# Fitting a helical minibinder to a DUF4189 protein

The target, a DUF4189 domain-containing protein from Burkholderiales: MNKALRARISVALALSAAASAFAADEPWAVAGQQGLVRLVIVPAALEKDTEAYARQVARLCEPERTCFLNFYTNSTGAPLAVPLPDAISNEATATFRRSTKNGAERFMWSCRMKLQEPCF

The starting binder, 69 residues long: GEEEELARRVERRAERLYRRLKRRADSLSGDDRDILESVGQQFEEFRRRGRPGARQFLEFIEFVESALQ

Modelled complex:
């Protein structure tokens, strides 16, 4: 068992990404909702993994339906509540927006993540 | 400073968006009505909490403005 896992170490970056993909396949916690906006808690290990976000968007949002997601980490372990405690709301990582009206959709990183511009 | 000025600008912009949507409320249905209600809820919460997270709220407002043109 442990040998098989170790023997795949040269593919480990891919297998570490595969292990991250297994974690990303599980639904991320939804702390709650404020209007249309769902508040999603991101596992810390995946906070900068764009493909993991894309898979969760696909799980959480039905195709061709309006979908508003706000993503946060919870490094302090604060209780999930609506409205979010400041400890969580200060850890925004990204947003996803889709409107059925124009077919518009957008994923945007928080500037706090230092990944991409434009950001919020 | 800069963040306070941003927060004030975002508040005014959100208020104008909310008022525009409310004027059309009787003609809105489905997702558009849910968006109006969400804008209202987010705007009132933003004001009530002293305008925290203005950049994130601006991102929401800008998306709604663009999507509903």
């Amino acid at each position: 068992m442990n040998k098989a896992l170790r023997a795949r170490i040269s593919v480990a970056l891919a297998l570490s990404a595969a292990a991250s993909a297994f974690a990303a396949d599980e639904p991320w916690a939804v702390a709650g909702q404020q209007g249309l906006v769902r508040l999603v808690i991101v596992p810390a290990a995946l906070e900068k993994d764009t493909e993991a976000y894309a898979r969760q968007v696909a799980r959480l949002c039905e195709p061709e339906r309006t979908c508003f997601l706000n993503f946060y980490t919870n490094s302090t372990g604060a209780p999930l509540a609506v409205p979010l405690p400041d400890a969580i709301s200060n850890e925004a990582t990204a947003t996803f927006r889709r409107s059925t009206k124009n077919g518009a959709e957008r994923f945007m990183w928080s500037c706090r993540m230092k990944l991409q511009e434009p950001c919020f | 400073g800069e963040e306070e000025e941003l927060a004030r600008r975002v508040e005014r912009r959100a208020e104008r968006l909310y008022r525009r949507l409310k004027r059309r409320a009787d003609s809105l249905s489905g997702d558009d009505r849910d968006i109006l209600e969400s804008v209202g809820q987010q705007f009132e919460e933003f004001r009530r909490r002293g305008r925290p997270g203005a950049r994130q709220f601006l991102e929401f407002i800008e998306f709604v403005e663009s999507a509903l043109q």

The site was a stretch of the target's strands, including Phe68, Arg97 and Arg106, bordered by loops carrying Leu36, Lys101 and Phe120. The binder's helix 3 lay across the strands, while helix 2 ran alongside, reaching the target's Thr66, Leu36 and Asp86. All structures and binding outcomes here were computed, not measured. Each mutant was made from the best design so far and compared with it, and substitutions always refer to the binder.

## Helices 2 and 3

The first mutant, p.Asp32Trp + p.Glu59Thr + p.Phe63Gln + p.Leu68Gln, was predicted to be very harmful. Binder Glu59 had formed salt bridges with the target's Arg97 and Arg106, Phe63 had covered neighboring strand residues, and Asp32 had paired with target Lys101. The mutant could not be placed reliably, so losing charge pairing and aromatic packing together is only a plausible explanation.

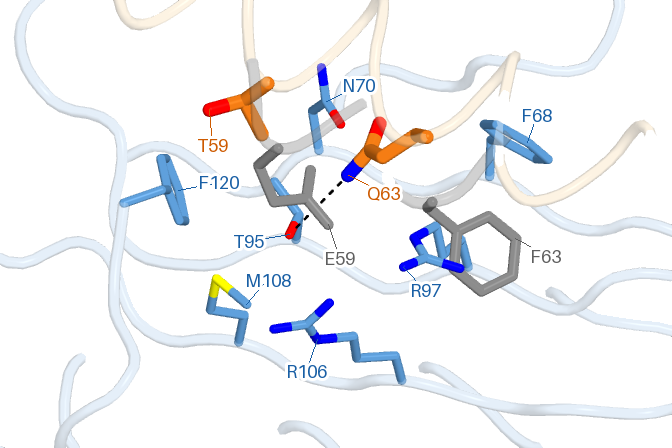
Close-up of p.Phe63Gln + p.Glu59Thr near target Phe68, Arg97 and Arg106, with old side chains gray, new ones orange and target residues blue. These views use one predicted model apiece and draw its polar contacts as dashes; the text follows the consensus of the predictions, so the two can differ.

Predicted affinity also fell steeply with p.Asp32Glu + p.Glu59Gln + p.Phe60Val, and again no dependable complex emerged. Glutamine removed the binder's charge at 59, while valine offered less surface than the ring that had rested on target Phe68. Either could have mattered, as could the longer acid at 32.

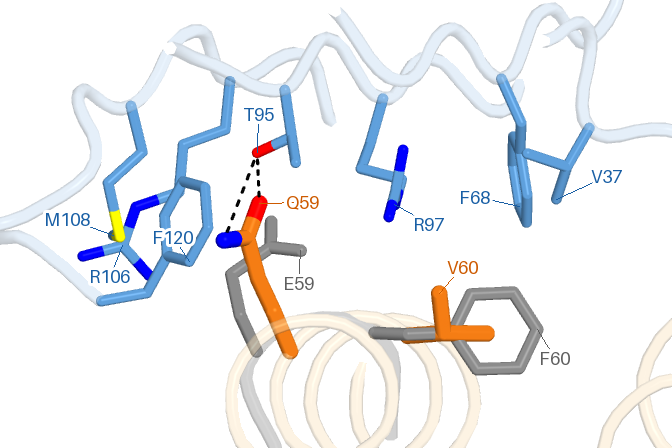
Close-up of p.Glu59Gln + p.Phe60Val near target Phe68, Arg97 and Arg106.

For p.Asp31His + p.Asp34Val + p.Val64Gln + p.Ser66His, predicted affinity was much lower. Binder Asp31 had hydrogen-bonded to the target's Thr66 and Thr100, whereas histidine turned to Ser99 and Lys101. Binder positions 34 and 64 kept their partners, and His66 made a backbone hydrogen bond with target Asn102. Removing acids near a basic loop may have been costly.

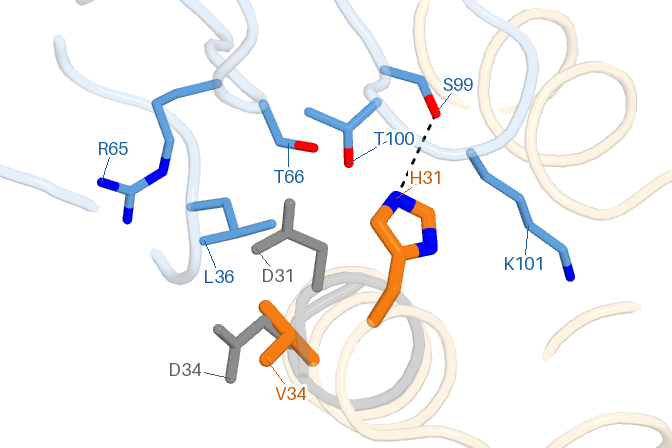
Close-up of p.Asp31His + p.Asp34Val near target Leu36, Thr66 and Lys101.

## The middle of helix 3

The pair p.Gln56Met + p.Phe63Leu was predicted to be helpful and became the best design so far. Binder Gln56 had leaned only on target Phe120, but methionine also reached Asn70, Tyr72 and Ala92. Leu63 covered less than phenylalanine had, retaining the target's Phe68, Arg97 and Arg106. A flexible, nonpolar chain filling space between aromatic rings was the likelier source of the gain, though it was not tested alone.

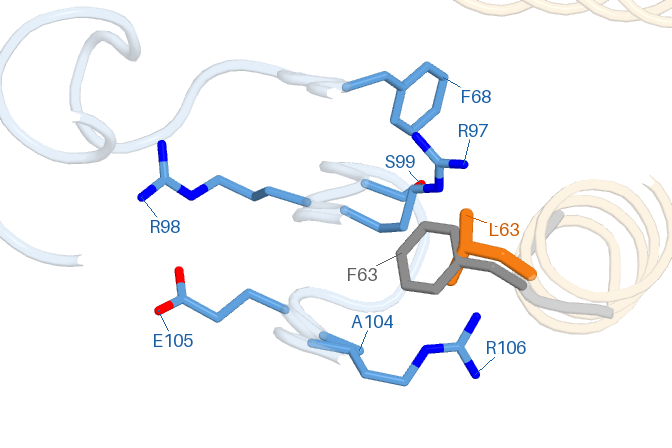
Close-up of p.Phe63Leu near target Phe68, Arg97 and Arg106.

Predicted affinity rose again with p.Ile35Val + p.Gln41Met + p.Gly53Asn + p.Leu63Phe, which was carried forward. The restored ring at binder position 63 regained the target's Arg98, Ser99 and Ala104. Binder Val35 settled against target Phe68, Met41 stayed on target Gln34, and Asn53 grazed target Ser89 and Asn90. Broader packing probably helped, but the credit could not be divided.

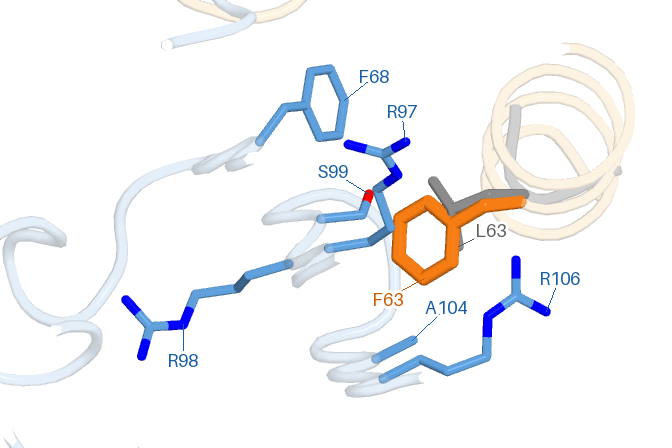
Close-up of p.Leu63Phe near target Phe68, Arg97, Ser99 and Ala104.

With p.Ser38Thr + p.Arg49Ser + p.Met56Leu + p.Phe60Pro, predicted affinity fell sharply. Binder Thr38 kept its hydrogen bond to the backbone of target Leu36, but Ser49 lost the salt bridge to target Asp86, and Leu56 held only target Phe120. Pro60 scarcely reached the target's Phe68 and Arg97. Proline also lacks the amide hydrogen a helix needs, making it a strong suspect.

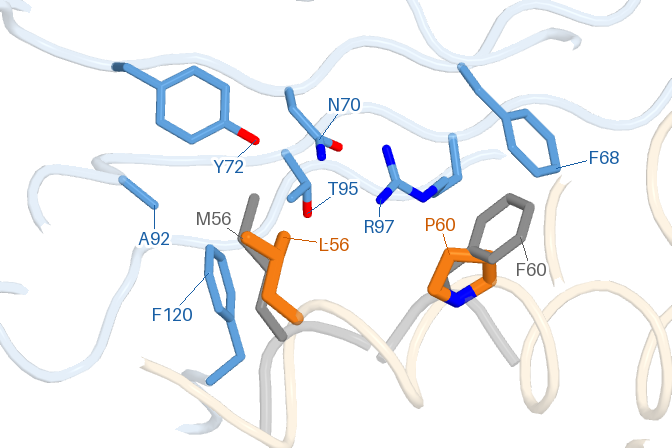
Close-up of p.Met56Leu + p.Phe60Pro near target Phe68, Tyr72, Arg97 and Phe120.

## The rim of the interface

The mutant p.Asp31Asn + p.Arg49Ser was predicted to be harmful. In the best design so far, binder Asp31 paired with target Arg65, and binder Arg49 with target Asp86. Asn31 hydrogen-bonded to target Thr66 without any charge pairing, and Ser49 made no lasting contact. This suggested that at least one of those salt bridges mattered.

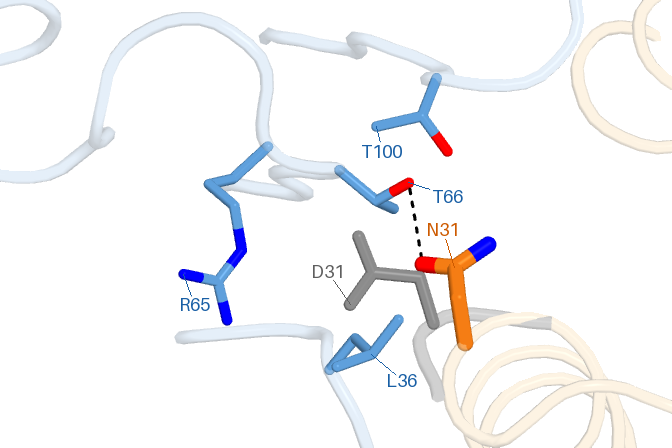
Close-up of p.Asp31Asn near target Arg65, Thr66 and Thr100.

Predicted affinity was about unchanged by p.Lys22Arg + p.Ser27Glu. Both positions lay on the binder's helix 1 and had no persistent contact with the target before or after, which probably explains the indifference. Neither substitution was kept.

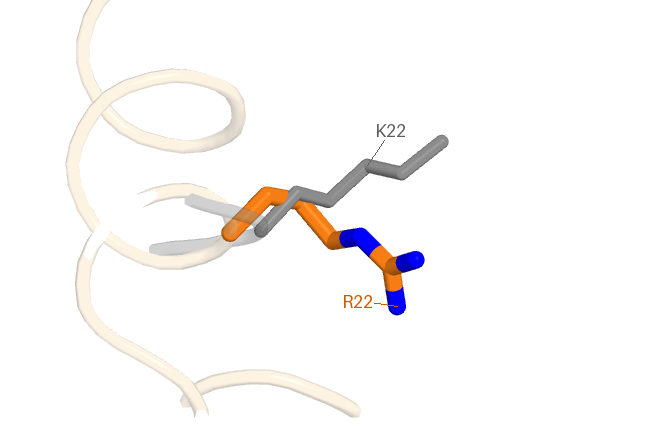
Close-up of p.Lys22Arg, with no target residue near enough to be drawn.

The combination p.Ser38Thr + p.Ser66Lys was predicted to be harmless, though no improvement. Threonine preserved the binder's hydrogen bond to target Leu36 and, with its extra methyl group, added packing on Gly35 and Leu36. Binder Lys66 sat near the like-charged target Arg106, and contacts with target Val37 disappeared. These changes may have cancelled out, and the pair was set aside.

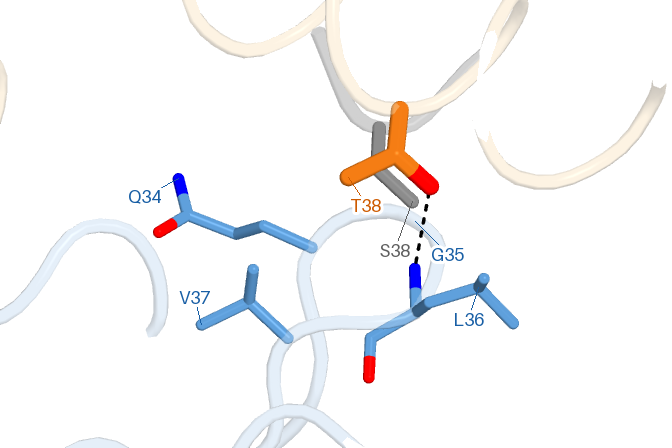
Close-up of p.Ser38Thr near target Gly35, Leu36 and Val37.

With p.Arg55Glu + p.Met56Leu, predicted affinity held level and nothing was adopted. Binder Glu55 only brushed target Phe120, where arginine had packed. Leu56 gave up the target's Asn70 and Ala92 but kept Tyr72 and Phe120, so a nonpolar side chain touching those rings appeared sufficient.

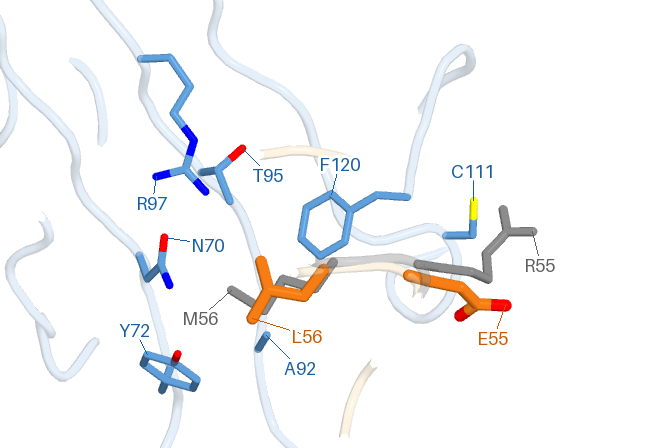
Close-up of p.Met56Leu + p.Arg55Glu near target Asn70, Tyr72 and Phe120.

Predicted affinity was higher for p.Ser38Thr + p.Ser66Lys + p.Leu68Phe, making it the best design so far. Binder Thr38 again packed on the target's Gly35 and Leu36, while Lys66 skimmed Asn102. Binder Leu68 had made no stable contact, but phenylalanine lay against target Lys101, whose salt bridge to binder Asp32 was lost. Since the other two substitutions had been neutral together, the gain pointed to p.Leu68Phe, at least in their company. An aromatic face can suit both the hydrocarbon chain and the charged tip of lysine.

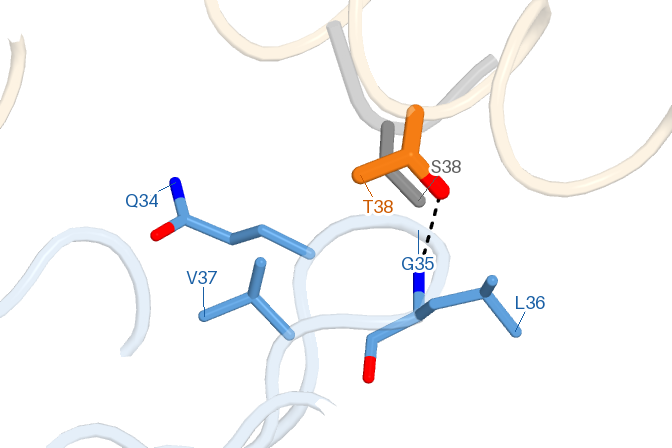
Close-up of p.Ser38Thr near target Gln34, Gly35 and Leu36.

The mutant p.Gln42Lys + p.Arg55Lys + p.Ala67Glu left predicted affinity much the same and was not kept. Binder Lys42 still engaged the target's Gln34 and Val37, while Lys55 loosened from Phe120. Binder Glu67 made hydrogen bonds to the target's Ser99, Asn102 and Ala104, a stretch that alanine had hardly reached. Exposed polar groups already bond with water, which may be why this brought no net gain.

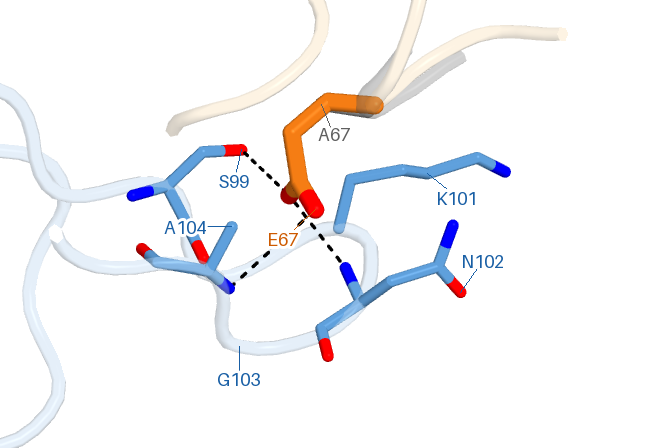
Close-up of p.Ala67Glu near target Ser99, Asn102 and Ala104.

## The strands and their neighboring loops

Predicted affinity fell with p.Asn53Leu + p.Glu62Met + p.Phe63Leu + p.Phe68Ile. Leu53 could not keep the binder's hydrogen bond to target Asn90, and Met62 lost a faint contact with target Arg106. Leu63 retreated to the target's Phe68 and Arg97, and Ile68 left Lys101. Shrinking both rings plausibly hurt, although Leu63 had earlier been part of an improved mutant.

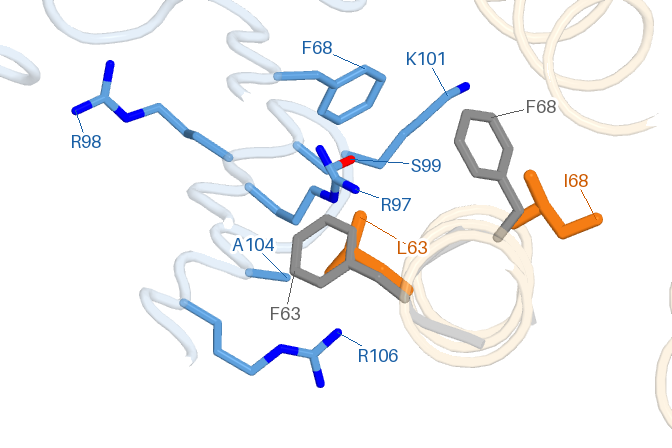
Close-up of p.Phe63Leu + p.Phe68Ile near target Phe68, Arg97 and Lys101.

The pair p.Arg55Ala + p.Phe60Asp was predicted to be harmful. Binder Asp60 gained a salt bridge to target Arg97 but gave up packing on it and on target Phe68. Ala55 retained little contact with target Phe120. Because similar loosening at 55 had been tolerated, the missing ring at 60 was the likelier cause.

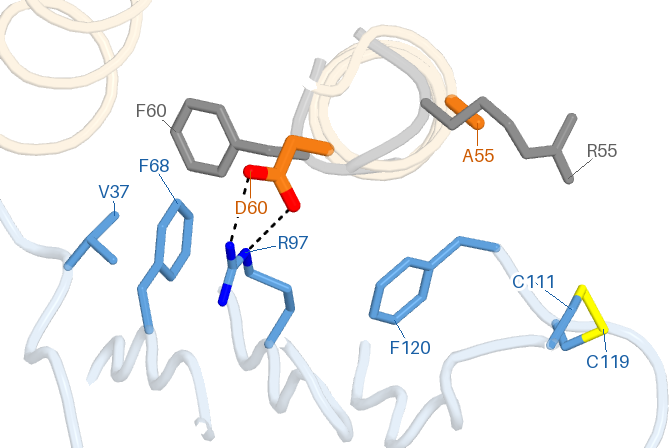
Close-up of p.Phe60Asp + p.Arg55Ala near target Phe68, Arg97 and Phe120.

For p.Asp34Tyr + p.Glu59His, predicted affinity hardly moved, and the best design so far stood. Binder Tyr34 rested on target Leu36 as aspartate had. His59 lost the salt bridges to the target's Arg97 and Arg106, but kept a backbone hydrogen bond to Arg106 and packed on Met108 and Phe120. Those bridges thus seemed replaceable, which cautions against blaming the early failures on position 59 alone.

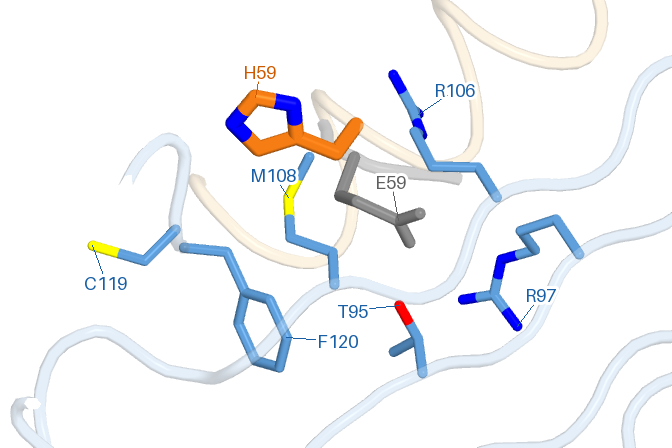
Close-up of p.Glu59His near target Arg97, Arg106, Met108 and Phe120.

The mutant p.Arg24Tyr + p.Asp34Asn + p.Glu59Asp was predicted to be harmless, with no advantage to carry forward. Binder Asp59, though shorter, still reached the target's Thr95, Arg97 and Arg106, and Asn34 stayed on Leu36. Tyr24 removed a positive binder charge from beside target Lys101, without evident benefit.

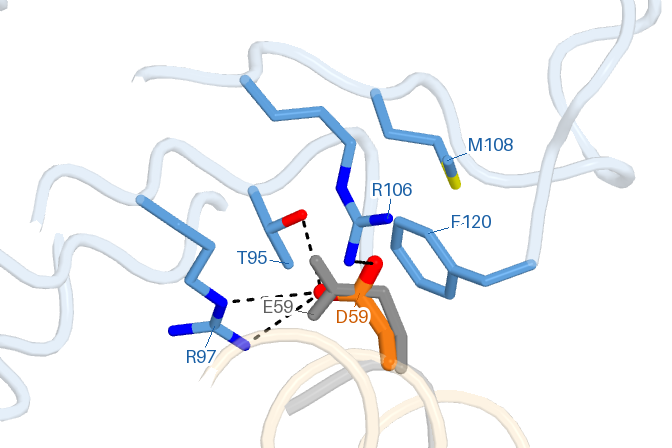
Close-up of p.Glu59Asp near target Thr95, Arg97 and Arg106.

Predicted affinity was lower with p.Arg24Gln + p.Phe60Glu + p.Phe68Asp. Binder Gln24 only grazed target Lys101. Glu60 still touched target Phe68 and formed a salt bridge with Arg97, while binder Asp68 paired with target Lys101. Despite the matching charges, acids seemed poor substitutes for rings, perhaps because they cover less surface and are costly to strip of water.

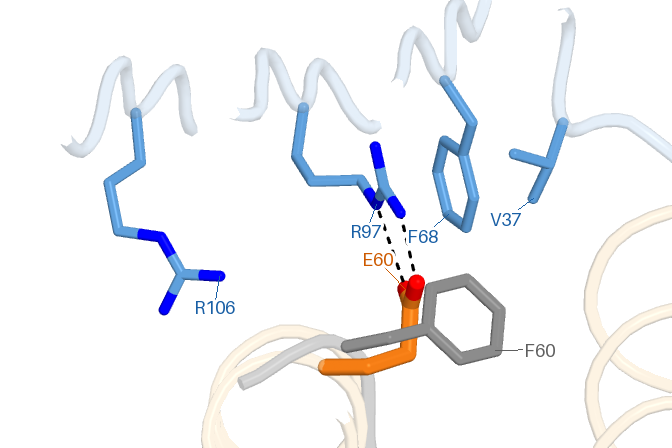
Close-up of p.Phe60Glu near target Val37, Phe68 and Arg97.

With p.Asp31Glu + p.Asp32His + p.Val35Leu + p.Phe68Leu, predicted affinity fell a long way. Binder Glu31 traded the salt bridge to target Arg65 for hydrogen bonds to Thr66, Ser99 and Thr100. His32 hydrogen-bonded to target Lys101, and Leu35 touched target Leu36 as well as Phe68. Binder Leu68 lost target Lys101, undoing an earlier gain, but the contacts did not fully explain so large a drop.

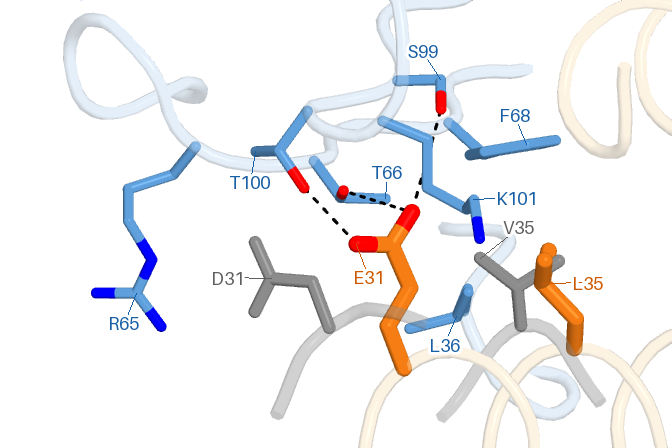
Close-up of p.Asp31Glu + p.Val35Leu near target Leu36, Arg65, Thr66 and Phe68.

## What this target wants

The best design overall: GEEEELARRVERRAERLYRRLKRRADSLSGDDRDVLETVGMQFEEFRRRGRPNARMFLEFIEFVEKAFQ

It carried p.Ile35Val + p.Ser38Thr + p.Gln41Met + p.Gly53Asn + p.Gln56Met + p.Ser66Lys + p.Leu68Phe. Its interface was modelled with confidence, and its predicted affinity was far higher than at the start.

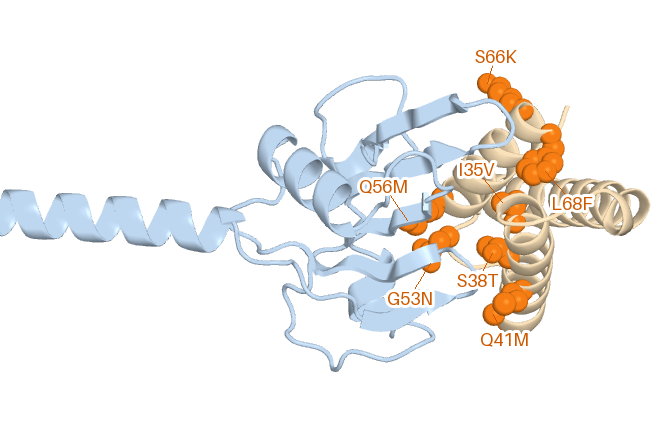
The whole final complex, with the target pale blue, the binder pale orange and side chains that differ from the start as orange spheres.

The predictions favored a largely nonpolar face on the binder's helix 3: phenylalanine at 60 and 63 over the target's Phe68 and Arg97, methionine or leucine at 56 against Tyr72 and Phe120, and phenylalanine at 68 against Lys101. Binder position 59 accepted glutamate, aspartate or histidine.

On helix 2, they favored keeping Asp31 opposite target Arg65, Asp32 beside target Lys101 and Arg49 opposite target Asp86, with a small hydroxyl side chain at 38 bonding to the backbone of target Leu36. Binder positions 22, 24, 27, 34 and 55 tolerated change.

Most of these preferences were inferred from combined substitutions. Within that limit, the predictions argued against putting proline in helix 3, altering the binder's aspartates at 31 and 32, or trading aromatic packing for new salt bridges.